Client: The target is FabZ, the 3-hydroxyacyl-[acyl-carrier-protein] dehydratase from Nocardia.

Target sequence: MTTPIELLPHRWPLLLLDRVAQVRPGENLHGYLRIKADDPWYADEFPCYLILESWLQAAGVLARWGSDDPDAALLVGRLHDVRLIRPAFAGETVVHRVDIVKAAAGAAICAGVSTVAGEPILQIGQAVVSLRGGTR

Starting minibinder: KKFREIRIDIEVYNVDPVINFTLLILYALPLAMAEIDKGDEKNIELIRELARDHHFDFSDFKFKITIRTPDGTVRVHLDKGRIRFERDER

The two are predicted to dock like this:
């Protein structure tokens, strides 16, 4: 059994996703990241650009979940209409929502939001993620 | 510090897919934010150290980032390892 997080090439300290849930393959998922004061990235806040990276990691899990090739490399080709609303703080849980808007073989257009306690802190209008075939 | 809503458009052109997903976003975006806000130098240095430790070479990447803030628009271009900033001041 493969856990969703093991589908990513990221490792500590660059792995910024605790778990995924409510996975609908080819459609959407939720990703979770709890913000801790002792994270290497945390000083007075968890920065907006790392929240974006965390969301992209959740999008990568969703994109890879529908893939025939689990070794395919993940690529981000375009981000559009990204709104960095505010950072997150220790004790908060960031919840990512990632939706596939359109998919073709090897590529997905995703959109979504990240929230804390139901309030948006990040919005993504379009993220184009693609898979490049891996070596078996 | 007061947080301001920032809107970002990123278009990425690359030649090495293994490195693209993590280091481009973690490197290119923080450098652009540092140019705008000057606020996160510890994490920027950590990102640079990680890029060096993984021997990441930006010379093969091209990207364009457009960042729209209440104070104006900044465009960031990476080409052949050089980052160039263009500001639309008001």
């Amino acid at each position: 059994m493969t856990t969703p997080i093991e589908l990513l090439p990221h490792r500590w300290p660059l792995l910024l996703l605790d778990r995924v849930a409510q996975v609908r393959p080819g459609e959407n998922l939720h990703g979770y990241l709890r913000i801790k004061a002792d994270d290497p990235w945390y000083a007075d806040e968890f920065p907006c650009y790392l929240i974006l990276e965390s969301w992209l990691q959740a999008a990568g899990v969703l994109a890879r979940w529908g893939s025939d090739d689990p070794d395919a490399a993940l690529l981000v080709g375009r981000l559009h209409d990204v709104r960095l609303i505010r950072p997150a703080f220790a004790g908060e849980t960031v919840v990512h929502r990632v939706d596939i808007v359109k998919a073709a073989a090897g590529a997905a257009i995703c959109a979504g939001v990240s929230t804390v306690a139901g309030e948006p802190i990040l919005q993504i209008g379009q993220a184009v993620v693609s898979l490049r075939g891996g070596t078996r | 510090k007061k947080f301001r809503e920032i809107r970002i458009d990123i278009e990425v052109y690359n030649v090495d897919p293994v490195i693209n997903f993590t280091l481009l976003i973690l490197y290119a975006l923080p450098l652009a934010m540092a140019e705008i806000d000057k606020g996160d130098e510890k994490n920027i240095e950590l990102i640079r150290e990680l890029a060096r430790d993984h021997h990441f070479d930006f010379s093969d990447f091209k990207f364009k980032i457009t960042i729209r803030t209440p104070d104006g628009t900044v465009r960031v271009h990476l080409d052949k390892g050089r980052i160039r900033f263009e500001r639309d001041e008001r």

Consultant: All structures and binding outcomes here are predictions, with no measurements behind them.

Client: What does the first trial, D16->N + K42->R in the binder, do?

Consultant: It is predicted to improve binding and becomes the running best. Loop position 16 has no stable contact either way. In helix 2, R42 keeps lysine's hydrogen bond to the target's P40 backbone and adds one to the Y42 backbone. Arginine's branched donor group may help, but neither change is isolated.

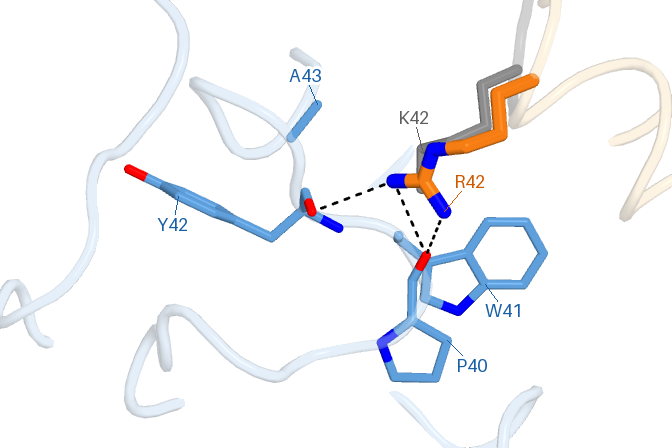
K42->R near target P40, W41, Y42 and A43, with the old side chain gray, the new one orange and target residues blue. In every panel, a dashed line is a polar contact in that particular model; the text follows the consensus of the predictions, so the two can differ.

Client: Building on that, what about P17->D?

Consultant: Predicted affinity is higher, so it is carried forward. This loop residue only grazes target L75 in either form. Its binder neighbor V18 gains contact with target P9, H10 and L74, while R42 loses its hydrogen bonds. Removing proline's constraint may let helix 1 settle differently.

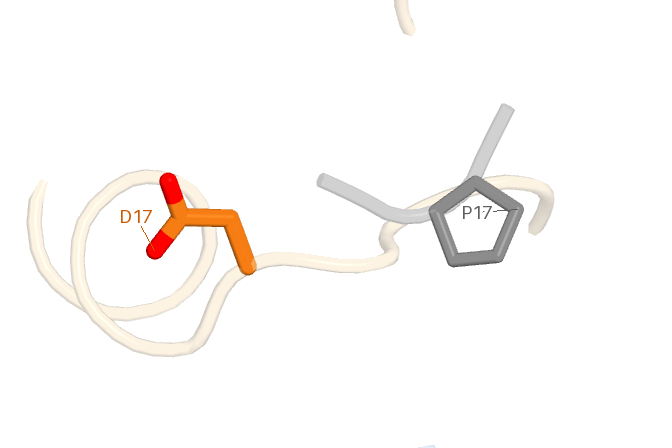
P17->D, with the old binder overlaid on the new pose and no target residue close enough to draw.

Client: And T22->D in helix 1?

Consultant: It is inferior by the score and is dropped. Threonine nestles against target H10 and E53, hydrogen-bonding to both. Aspartate keeps the H10 bond but brings a negative charge beside E53, which probably repels it.

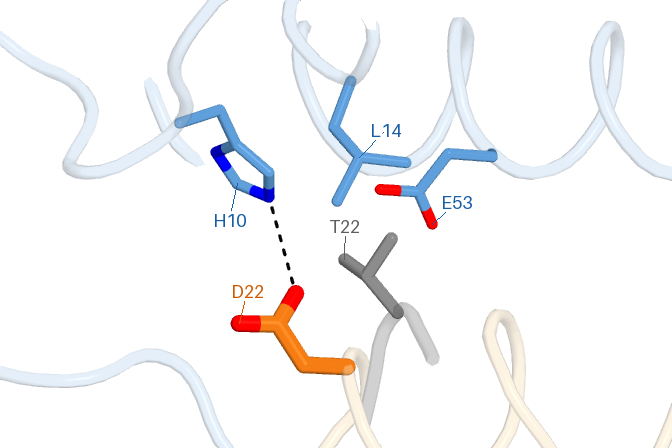
T22->D with target H10, L14 and E53.

Client: How does L29->F fare in the same helix?

Consultant: The predicted effect is negative, so leucine stays. Both residues rest against target Y49. Phenylalanine also reaches target L84, but binder M33 loses its own contact there, suggesting that the ring crowds out a neighbor.

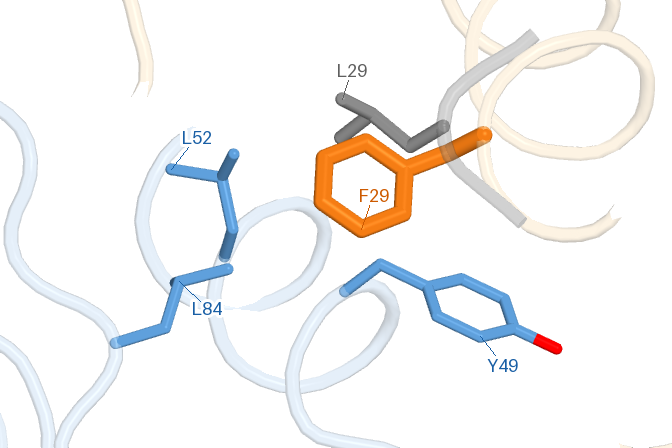
L29->F with target Y49, L52 and L84.

Client: What happens with I6->V + F21->M?

Consultant: The pair is superior by the score and becomes the running best. In strand 1, V6 keeps the backbone pairing with target L84 and now also sits snugly against it. In helix 1, flexible M21 retains target V76 and trades L56 for L75. Either change could be responsible.

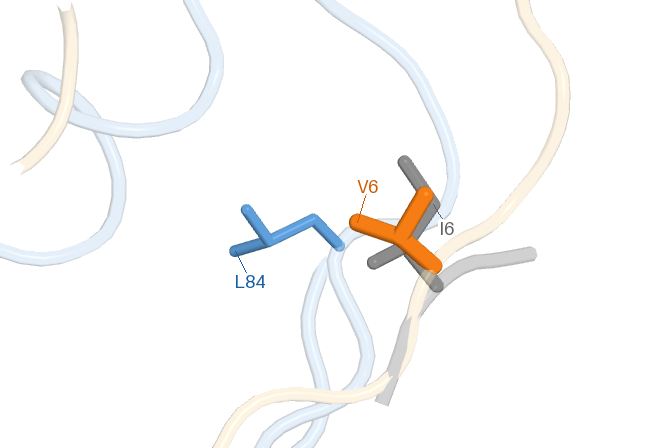
I6->V with target L84.

Client: Next, L23->N + L50->E?

Consultant: Predicted affinity is far lower, and both are discarded. In helix 1, L23 touches target L14, whereas asparagine finds no steady partner. In helix 2, L50 covers target P13, L14 and W41, while glutamate meets only I5. Polar groups likely suit this nonpolar patch poorly, though the blame cannot be divided.

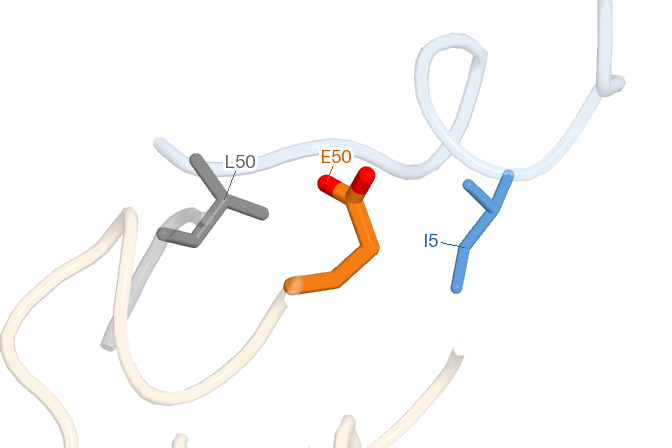
L50->E with target I5, the old binder overlaid on the new pose.

Client: What about F3->Y + L50->A?

Consultant: This is predicted to impair binding severely, so the running best stands. In the binder's opening loop, Y3 keeps phenylalanine's contacts with target C48, R86 and P87 but loses I85. A50 holds target L14 while giving up P13 and W41. Alanine may underfill that patch, although tyrosine could also contribute.

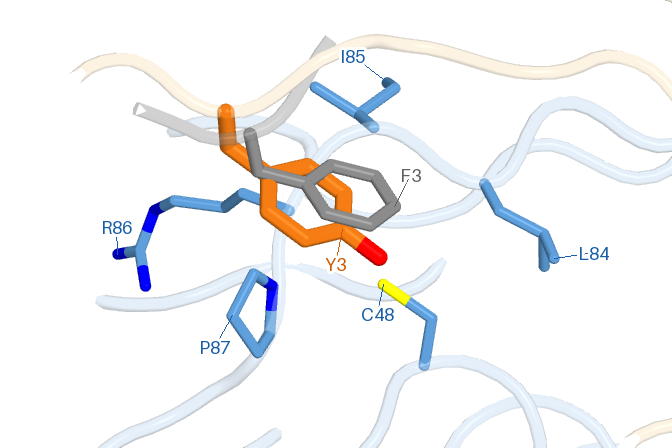
F3->Y with target C48, L84, I85, R86 and P87.

Client: How does M21->Q compare?

Consultant: Its predicted effect is positive, making this the running best. Glutamine preserves methionine's contacts with target L75 and V76 and adds a hydrogen bond to the V76 backbone. A similarly long side chain with an amide tip plausibly suits the edge of this target strand.

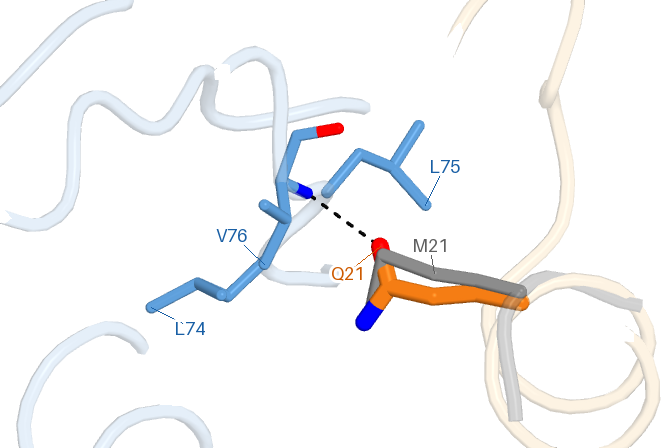
M21->Q with target L74, L75 and V76.

Client: And K1->Y, at the binder's N-terminus?

Consultant: Predicted affinity is essentially unchanged, so lysine stays. Tyrosine leans against target F89, where lysine has no lasting contact. An aromatic contact at a presumably mobile chain end seems to add little.

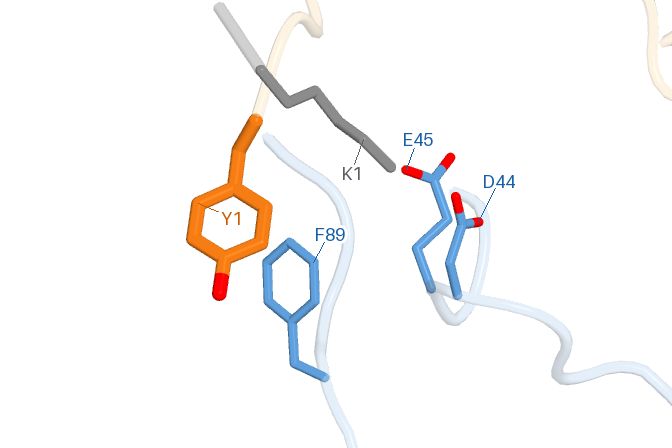
K1->Y with target D44, E45 and F89.

Client: What does V18->T + T22->D do?

Consultant: It is far inferior by the score and is not kept. At the start of helix 1, threonine loses valine's contacts with target P9 and H10. D22 gives up the hydrogen bonds to target H10 and E53, lying instead against P9, H10 and L74 with a salt bridge to R64. The helix may be shifting away from E53, and the new bridge evidently does not compensate.

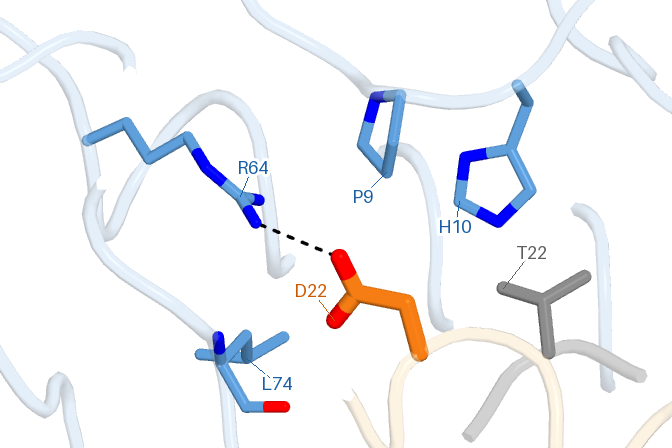
T22->D with target P9, H10, R64 and L74, the old binder overlaid on the new pose.

Client: And R4->Y + V18->T?

Consultant: Predicted affinity is lower, and neither is adopted. Loop residue R4 only brushes target L84, while Y4 lies against it and pairs with its backbone. However, binder F3 loses target I85, and T18 keeps target P9 but loses H10. These contacts do not settle which change costs more.

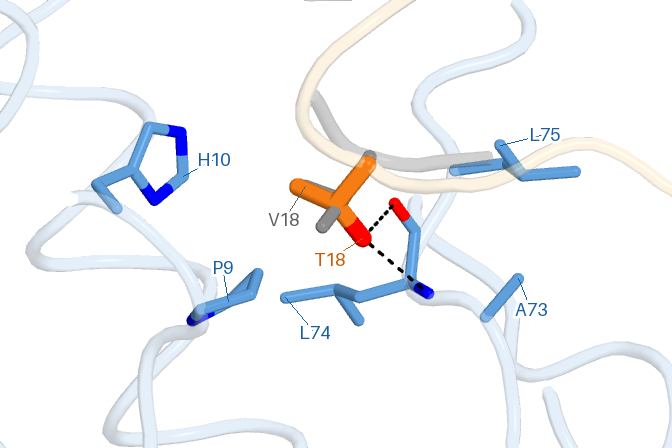
V18->T with target P9, H10, A73, L74 and L75.

Client: What about T22->D + I25->R, both in helix 1?

Consultant: The predicted effect is strongly negative, so both are dropped. I25 just skims target E53 and L56, whereas arginine forms a salt bridge with E53. D22 loses target H10 and E53 and touches only A73. Arginine does not rescue aspartate's disadvantage, and its own effect remains unknown.

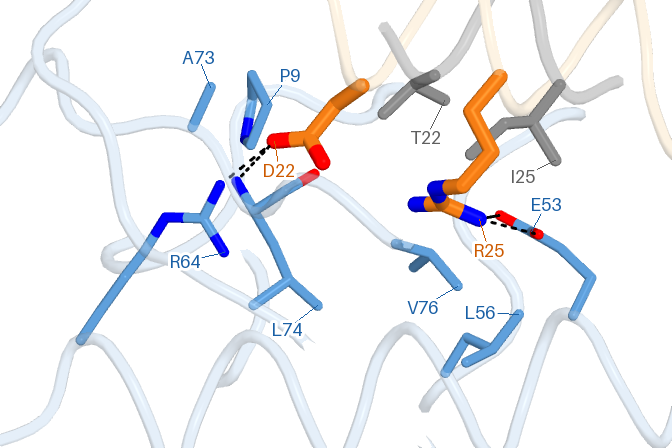
T22->D + I25->R with target P9, E53, L56, R64, A73, L74 and V76, the old binder overlaid on the new pose.

Client: How does I8->E + L50->M fare?

Consultant: It is predicted to impair binding, leaving the running best in place. M50 retains leucine's contacts with target P13, L14 and W41. In strand 1, E8 extends the backbone pairing to target D81 and still touches L84, but loses isoleucine's side-chain contact with V82. A charge in this nonpolar spot is a plausible cause, though methionine is not cleared.

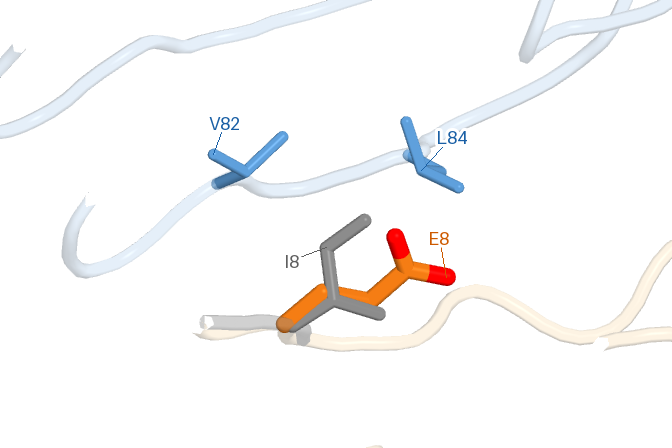
I8->E with target V82 and L84.

Client: And L23->D alone?

Consultant: Predicted affinity is much lower, so leucine remains. Aspartate loses target L14 and finds no stable replacement. Even binder strand 1 is affected, with V12 losing its backbone pairing to target G77. Together with the asparagine trial, this suggests that a nonpolar residue here helps seat the binder.

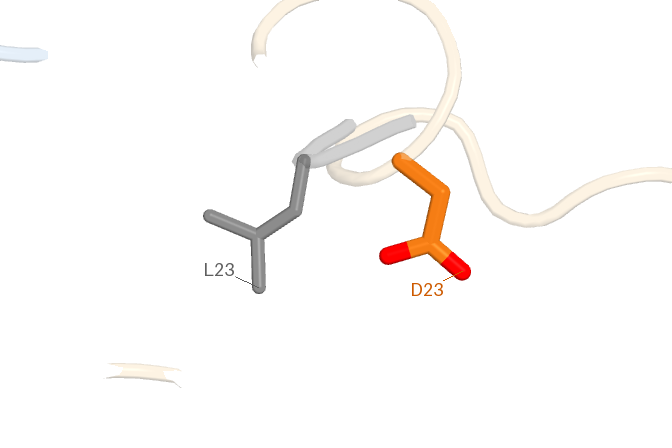
L23->D, with the old binder overlaid on the new pose and no target residue close enough to draw.

Client: What does V18->T do by itself?

Consultant: It is about level by the score and is not adopted. Valine's contacts with target P9 and H10 become glancing ones, apparently at little cost. The earlier losses with T18 therefore probably come from T22->D and R4->Y, or from the combinations.

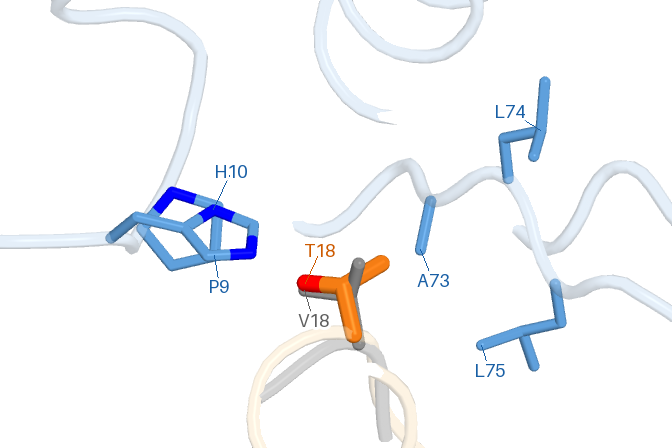
V18->T with target P9, H10, A73, L74 and L75.

Client: And N43->T in helix 2?

Consultant: The predicted effect is neutral, so asparagine stays. N43 touches target W41 and hydrogen-bonds to its backbone and to Y49. Threonine loses those bonds but rests against both residues, which may be an even trade.

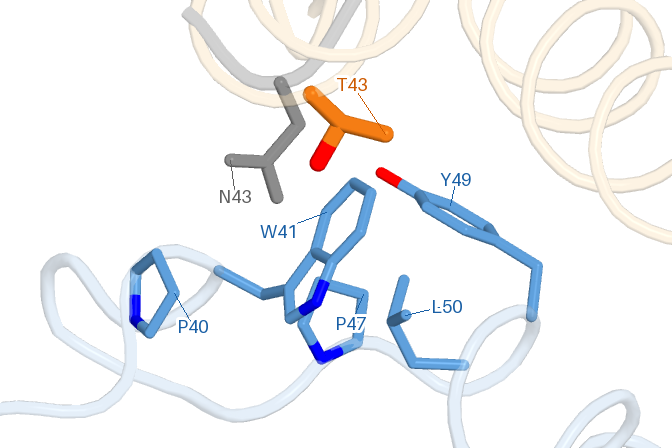
N43->T with target P40, W41, P47, Y49 and L50.

Client: Which design is best overall?

Consultant: The one carrying I6->V + D16->N + P17->D + F21->Q + K42->R. Its predicted affinity is far higher than the starting design's, and its interface is modelled with confidence.

Final sequence: KKFREVRIDIEVYNVNDVINQTLLILYALPLAMAEIDKGDERNIELIRELARDHHFDFSDFKFKITIRTPDGTVRVHLDKGRIRFERDER

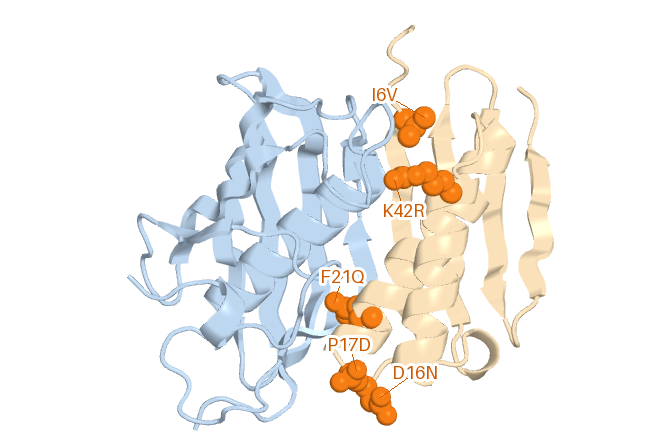
The whole final complex, with the target pale blue, the binder pale orange and side chains that differ from the start as orange spheres.

Client: What does this target want from a binder?

Consultant: The predictions favor a strand whose residues V6, I8, I10 and V12 pair with the backbone at target L84, V82, L79 and G77, with nonpolar side chains along that face.

In binder helix 1, they favor glutamine at 21 for the target's V76 backbone, a small neutral hydrogen-bonding residue at 22 for H10 and E53, leucine at 23 for L14, and leucine at 29 for Y49. Just before that helix, aspartate at 17 is preferred to proline.

Binder helix 2 covers target W41 with L46, I47 and L50. A large nonpolar residue at 50 appears useful, although that evidence comes only from paired changes. Binder positions 1, 18 and 43 tolerate the substitutions tried singly.

The predictions argue against aspartate at binder position 22 or 23, phenylalanine at 29 and, less certainly, glutamate at 8 or 50. A new salt bridge or aromatic contact does not ensure higher predicted affinity, especially when existing contacts are lost.